Designing a minibinder for a DUF6841 protein

A tryptophan projects from one of the target's helices, and the starting binder gathers side chains from both of its own helices around it. The target is a DUF6841 domain-containing protein from Paracoccaceae, possibly just one domain of it, and the binder has 66 residues. Nothing here rests on binding measurements: every structure and effect is predicted.

Target sequence: MAREIETFIEGYRKSLGEGDIESVVAAYRLPLPVIRPDRTVMVTEARVLHAEITKIIDTYRWAGMRTIAIGGLRIDGFDPGMHMVSLTWRPLNEIGEEVAAVDVTYAVRRTMGGARIAAVVAHNEERRRDPLISAWYHQLTSQVAEARRGKT

Starting binder: MSNKKMTKEELKKLVAKHSDLQYEIVVGIVFGDYDKDSPEIKEKIKELEEIRKEITKQVILFAEEE

Backbone model:
Amino acid sequence: MAREIETFIEGYRKSLGEGDIESVVAAYRLPLPVIRPDRTVMVTEARVLHAEITKIIDTYRWAGMRTIAIGGLRIDGFDPGMHMVSLTWRPLNEIGEEVAAVDVTYAVRRTMGGARIAAVVAHNEERRRDPLISAWYHQLTSQVAEARRGKT
Amino acid sequence: MSNKKMTKEELKKLVAKHSDLQYEIVVGIVFGDYDKDSPEIKEKIKELEEIRKEITKQVILFAEEE
């Protein structure tokens, strides 16, 4: 049961990092409550969900995402066939630095067709971050160093 | 129009400021707190680009000394 949910989340992670919008959308069940600290939004149309997933992926890519990692995965099972899954999405740039950290909790329900996300709690805790060298900064410093030496 | 080289510590802080602002923009859009076309996000992106330009100038200045 926990292994099925772990497999589902890993598949979702892979689809998200690859920008496979259709596979990411397919992981959800509609209607979908999305609970934020200040409001709840009900997503009832697949077209609206698709647009939201596209926006998320496009925003991560704009910020430099090359892959995405999971932080702080916690799975709490409830009887029967319901799990609360908490994690941090960590989109990573080409040098392995996170470009964002997005805390989320999913209600994951087992269905006849497999596990599906039935609710989303979009939350984010204040966190301490070390100042990081972004991928563009690393690339900039390398390009400037190459220009100084001339081309090989 | 300044050609003054900042300290390495000042540059590290400026790079961190850029990273923090980008993080804020990404999280704000992803959570739906900002419309990506809103005036608030446009101002933050403008600030991000201004910081990027200053970092670029400083990296070049540091490279010219080394």

That tryptophan is target W62, touched by binder Q22, I25, V26 and L48. The binder's first helix also runs past target T59 and Y60 to the strands and loops around A101 and H123. Its second helix lies along target W136, Y137 and L140. Each variant is made from, and compared with, the best design so far, called the parent sequence. Swaps always refer to the binder.

1. Q: Binder K12, in the first helix, has no steady contact with the target. What does K12→R do? A: The predicted effect is neutral, and the parent sequence stays. Arginine finds no lasting partner either, so one positive side chain has replaced another without engaging the target.

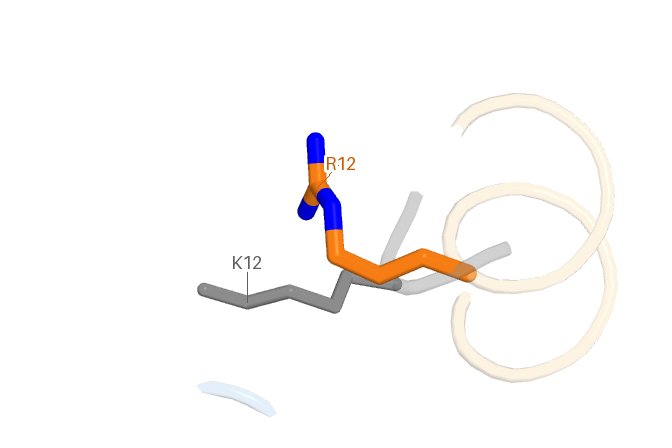
K12→R, with no target residue close enough to draw; in the close-ups the old side chain is gray, the new one orange and target residues blue. In every panel, a dashed line is a polar contact in that particular model; the text follows the consensus of the predictions, so the two can differ.

2. Q: A turn along the helix, binder V15 rests against target Y137. What follows from V15→A? A: There is no appreciable predicted effect, so the swap is not kept. Alanine still reaches Y137, which suggests that valine's extra methyl groups contribute little here.

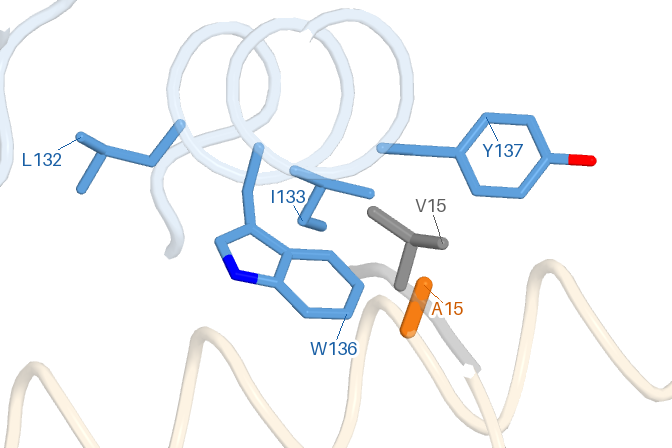
V15→A beside target L132, I133, W136 and Y137.

3. Q: Near the end of the second helix, binder A63 hydrogen-bonds through its backbone to target R148. How does A63→L fare? A: It comes out level in the prediction and is set aside. Leucine only grazes target T141 and V144, and the R148 bond disappears. Elsewhere the binder picks up target I133, E98 and N124 while loosening its hold on Y137, changes that may cancel.

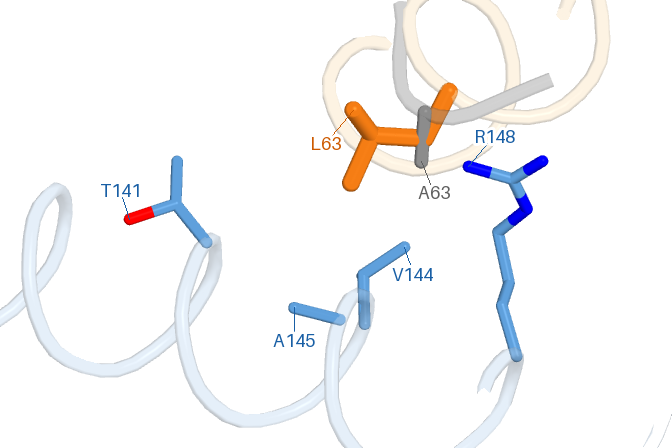
A63→L with target T141, V144, A145 and R148.

4. Q: Binder Q22 lies against target W62 and A63 and hydrogen-bonds to the backbone of the latter. What about Q22→L? A: Again the predicted effect is neutral, and glutamine stays. Leucine covers the same residues without the hydrogen bond. Either that bond is worth little or the more hydrophobic side chain makes up for it.

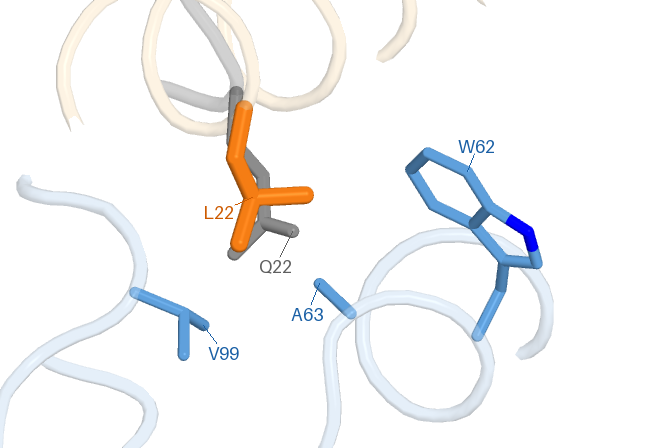
Q22→L next to target W62, A63 and V99.

5. Q: At the end of the first helix, binder F31 sits against target V102, A122, H123 and N124, with its backbone bonded to target R36. What happens with F31→Q? A: The predicted effect is positive, and this variant becomes the parent sequence. Glutamine keeps the R36 bond and the contact with V102 and A122, and adds hydrogen bonds to the backbone of target D103 and H123. Binder Y23 and V27 also reach target E98 and N124, respectively. The likely lesson is that this spot offers polar backbone groups, which an amide can pair with and a phenyl ring can only cover.

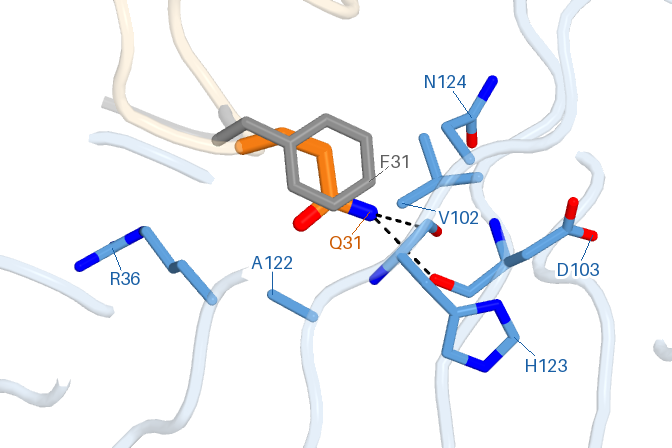
F31→Q among target R36, V102, D103, A122, H123 and N124.

6. Q: Binder Q31 now bonds to the target backbone at D103 and H123 and touches V102 and A122. Where does Q31→G lead? A: To a negative predicted effect, so glutamine is retained. Only the backbone bond to target R36 survives, as it needs no side chain. This suggests that glutamine helps through its own contacts, beyond simply removing the ring. Glycine may also loosen the end of the helix.

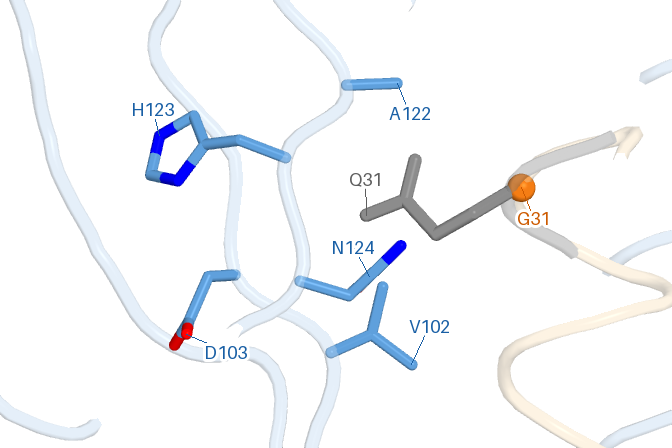
Q31→G with target V102, D103, A122, H123 and N124.

7. Q: Binder I29 leans on target K55 and T59, Q31 bonds to the backbone of target D103 and H123, and binder I55 lies against target W136 and Y137. What comes of I29→Q/Q31→F/I55→M? A: The predicted effect is strongly negative, and the variant is dropped. It has no reliable placement on the target, so no new contacts can be read. Phenylalanine at 31 was compatible with the starting complex, which casts suspicion on the other swaps or on the combination, but none can be singled out.

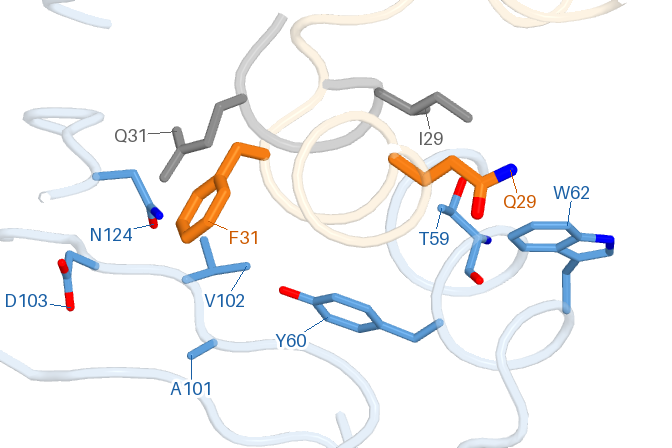
Q31→F and I29→Q, with the variant laid onto the earlier design's pose, near target T59, Y60, W62, A101, V102, D103 and N124.

8. Q: Binder E24 is in the first helix but makes no lasting target contact. What is the result of E24→T? A: The prediction is essentially unchanged, as is the parent sequence. Threonine does not engage the target either, so the negative charge at this position seems dispensable.

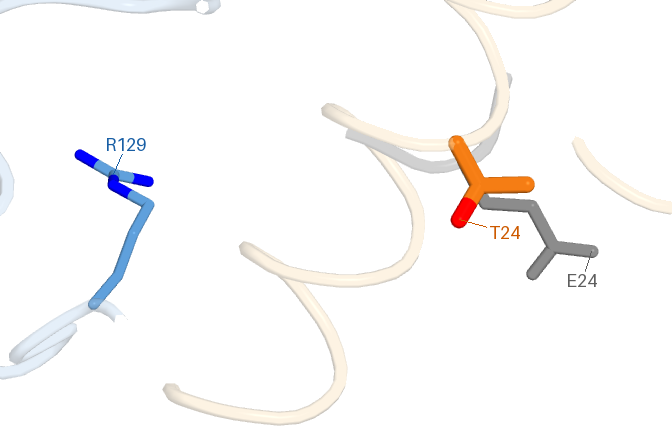
E24→T near target R129.

9. Q: In the second helix, binder R52 lies against target W136. What does R52→A bring? A: A large negative predicted effect, and arginine stays. The variant can no longer be placed on the target with confidence. Arginine can lay its long chain and flat, charged tip over an aromatic ring, whereas alanine is probably too short to reach. That may be the reason, although without a dependable structure an effect on the binder's own fold cannot be excluded.

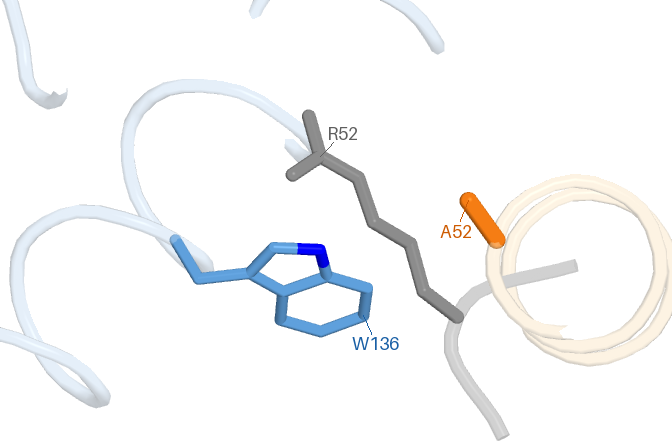
R52→A beside target W136.

10. Q: Binder Y23 spreads over target E98, V99, A100, R129 and L132 and hydrogen-bonds to E98. How does Y23→N turn out? A: Here the predicted effect is positive, and N23 enters the parent sequence. Asparagine touches target A100 and bonds to the backbone of A101. Binder Q22 gains contact with target W62, while binder D20 loses its salt bridge to target R129. As at position 31, an amide replaces a ring and finds the target's backbone. Tyrosine made this bond in the starting design but not in the parent sequence, so the shorter side chain may hold it more readily.

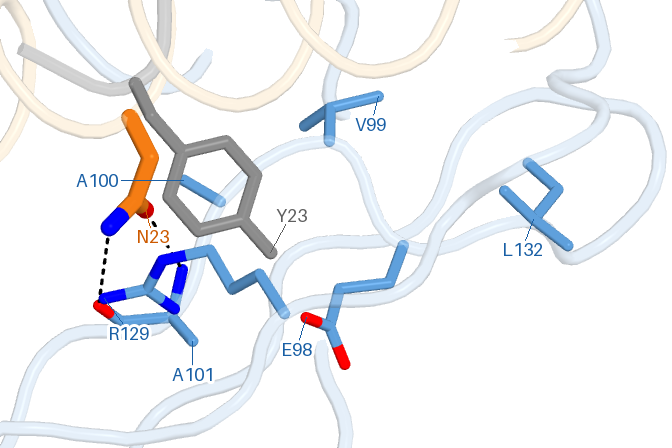
Y23→N with target E98, V99, A100, A101, R129 and L132.

11. Q: Close to the binder's C-terminus, E64 touches target R148. What should we expect of E64→W? A: Its predicted effect is negative, and it is discarded. Tryptophan touches target V144 and R148 and makes a backbone bond to R148, but binder L11, H18 and Q22 lose contacts with target Y137, W136 and W62, respectively. Giving up a negative charge beside an arginine may hurt, though the contacts do not settle the cause.

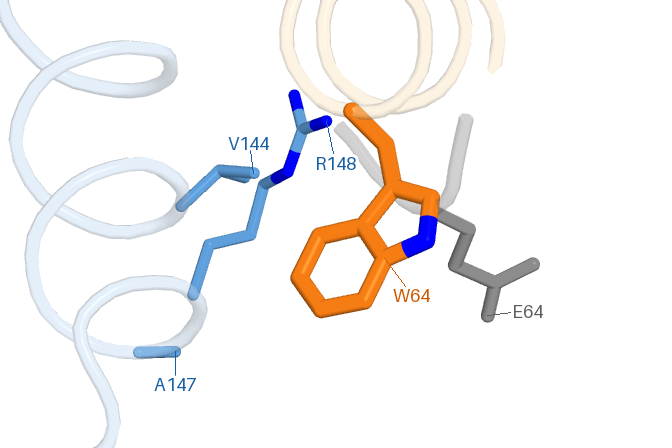
E64→W near target V144, A147 and R148.

12. Q: Binder K12 now touches target I133, binder F62 has no steady partner, and binder A63 bonds through its backbone to target R148. What does K12→R/F62→V/A63→K do? A: Together the swaps have a neutral predicted effect, and none is carried forward. No new side chain holds a steady target contact. Binder L11 leaves target Y137 and binder H18 loses its bond to target W136, apparently at little net cost.

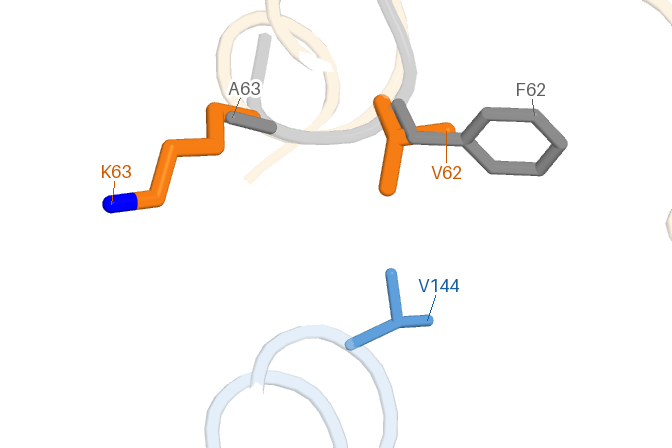
A63→K and F62→V near target V144, with the old binder laid onto the new pose.

13. Q: Binder K12 touches target I133, V15 touches target Y137, and binder A63 has its backbone bond to target R148. What about K12→R/V15→A/A63→K? A: This set has a positive predicted effect, and all three swaps join the parent sequence. R12 keeps I133 and forms a salt bridge with target D130, A15 brushes target P131 and I133, and K63 rests on target T141. Binder D33 gains salt bridges to target R36 and R39. The contacts lost in variant 11 are lost here too, so they are a poor guide to outcome. Perhaps the smaller residue at 15 lets the helix settle with R12 near D130. Still, each swap has appeared in a neutral variant, and none can take the credit alone.

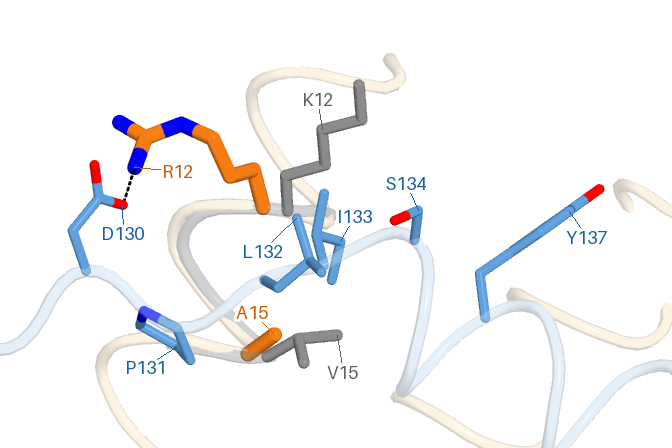
V15→A and K12→R with target D130, P131, L132, I133, S134 and Y137.

14. Q: From the second helix, binder I45 touches target W62. What is the consequence of I45→K? A: The effect is predicted to be positive, and lysine is carried forward. It too lies against W62. Binder D20, Q22 and V30 gain contact with target R129, W62 and Y60, respectively, while Q31 loses target V102 and D33 loses its bridge to target R39. Lysine plausibly suits a partly exposed tryptophan, since its carbon chain can cover the ring while its charge stays in water or interacts with the aromatic face.

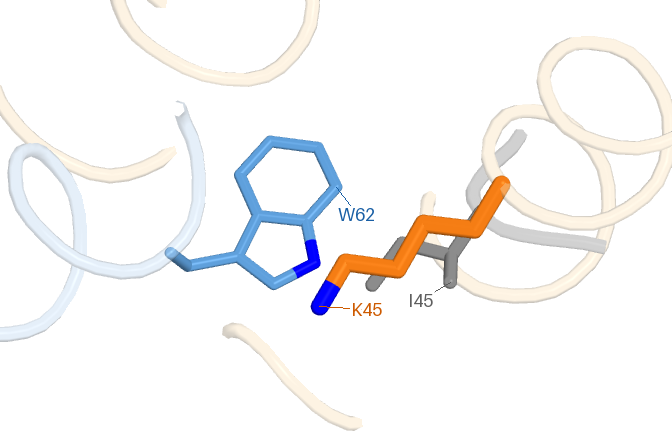
I45→K beside target W62.

15. Q: Binder V30 nestles among target I56, T59 and Y60. What happens on making V30→A? A: The predicted effect is sharply negative, so valine remains. Alanine still touches I56 and T59 but misses Y60, and the binder shifts. Its Q22 moves from target W62 and A63 to V99, its I29 and K36 meet W62, and its D20 leaves target R129. Valine probably fills a hydrophobic hollow that fixes the helix in place. The same swap was neutral at position 15, so the worth of two methyl groups depends on their surroundings.

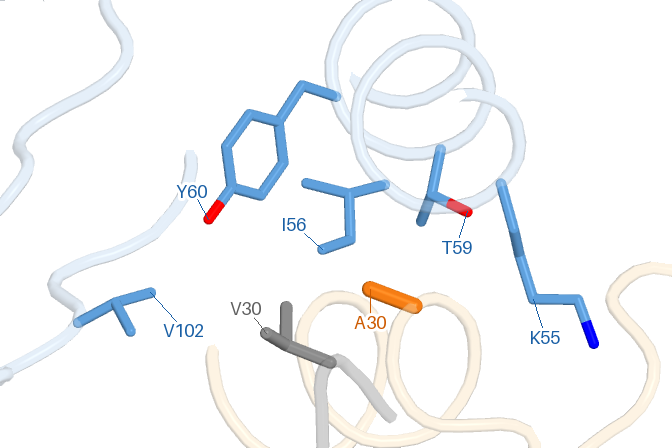
V30→A among target K55, I56, T59, Y60 and V102.

16. Q: Binder S19 hydrogen-bonds to target R129 and touches both it and P131. How does S19→R compare? A: Negative is the predicted effect here, and serine is kept. The new arginine brings its positive charge close to R129, the hydrogen bond is gone, and binder D20 loses contact with R129 as well. Repulsion, perhaps with crowding, is the likely cause.

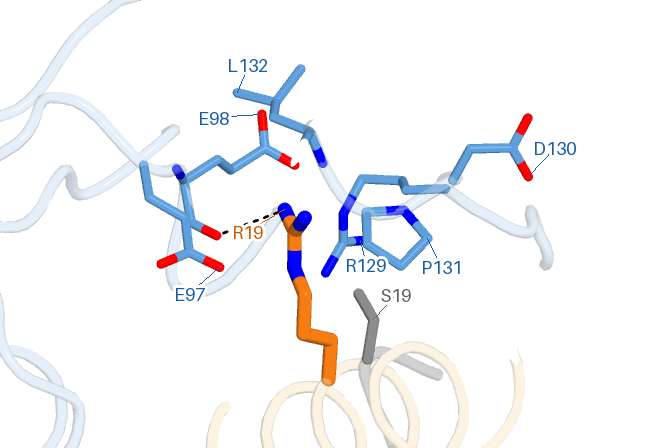
S19→R with target E97, E98, R129, D130, P131 and L132.

17. Q: Binder A15 makes only glancing contact with target P131 and W136. What does A15→Y yield? A: It yields a negative predicted effect and is not adopted. Tyrosine does lie against target I133 and W136, and binder Q31 regains target V102, but binder D20 leaves target R129. Since valine and alanine were interchangeable earlier, a ring may simply be too bulky for the helix to sit comfortably.

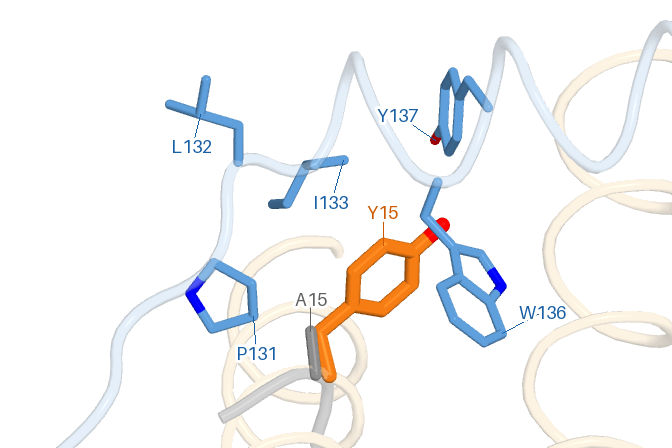
A15→Y near target P131, L132, I133, W136 and Y137.

18. Q: Binder I60, late in the second helix, has no regular target contact. What does I60→L change? A: The predicted effect is negligible, and the parent sequence stands. Leucine reaches target V144, but this contact at the rim appears to add little.

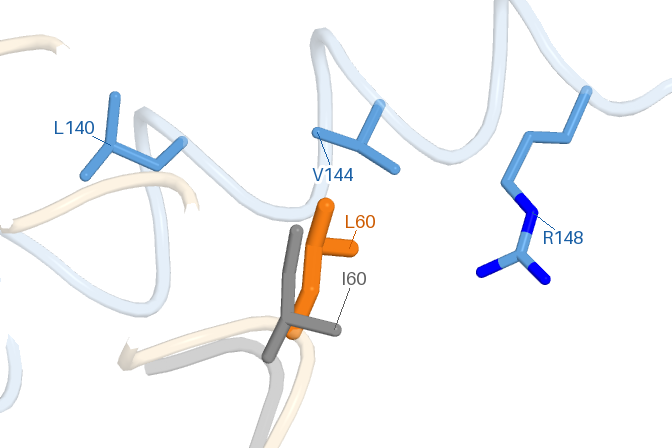
I60→L with target L140, V144 and R148.

19. Q: Binder E40, early in the second helix, also lacks a steady target partner. What follows from E40→I? A: The variant is predicted to be on a par with the parent sequence and is not kept. Isoleucine stays clear of the target. Binder D20 loses target R129 without an evident penalty, so that loss alone is unlikely to explain variants 15 to 17.

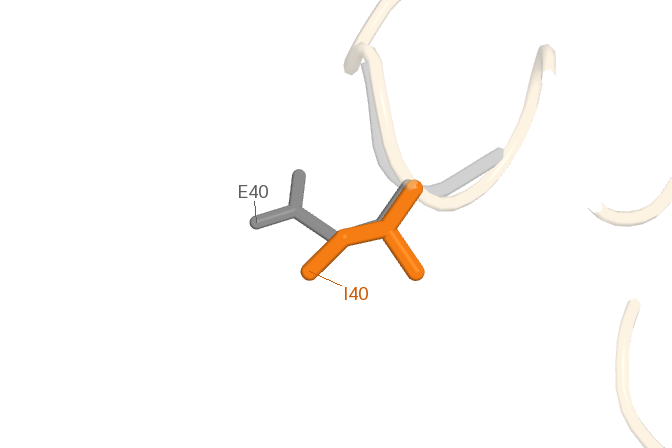
E40→I, with no target residue near enough to be drawn.

The best design overall is variant 14, carrying K12→R/V15→A/Y23→N/F31→Q/I45→K/A63→K. Its interface is modelled with confidence, and the predicted effect relative to the start is strongly positive.

Final binder: MSNKKMTKEELRKLAAKHSDLQNEIVVGIVQGDYDKDSPEIKEKKKELEEIRKEITKQVILFKEEE

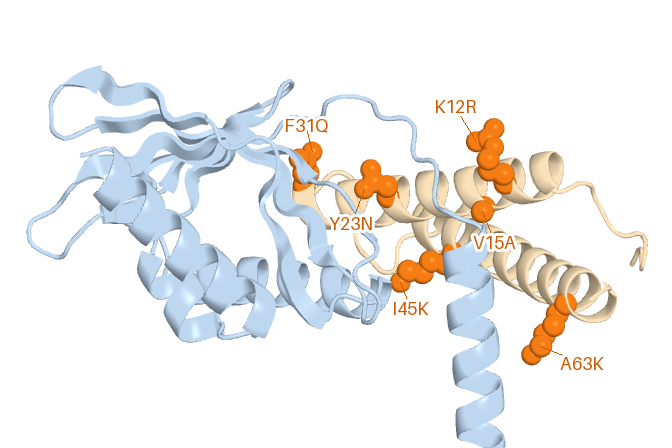
The whole final complex, with the target pale blue, the binder pale orange and side chains that differ from the start as orange spheres.

What does this target want from a binder? The predictions favor a branched hydrophobic side chain at binder position 30, set against target I56, T59 and Y60, and a long one such as arginine at 52, over target W136. Around target W62 they prefer lysine to isoleucine at 45 and accept glutamine or leucine at 22. Binder I25, V26, I29, L48, I55 and V59 complete the hydrophobic contact, though none was swapped on its own. Where the target offers its backbone, the predictions favor amides over rings: asparagine at 23 for target A101, and glutamine at 31 for target D103 and H123. They also favor a small polar residue at 19 and a small one at 15, with R12 and K63 supported only in combination with A15. They weigh against cutting back the side chains at 30, 31 or 52, placing arginine beside target R129, and adding bulky rings at 15 or 64.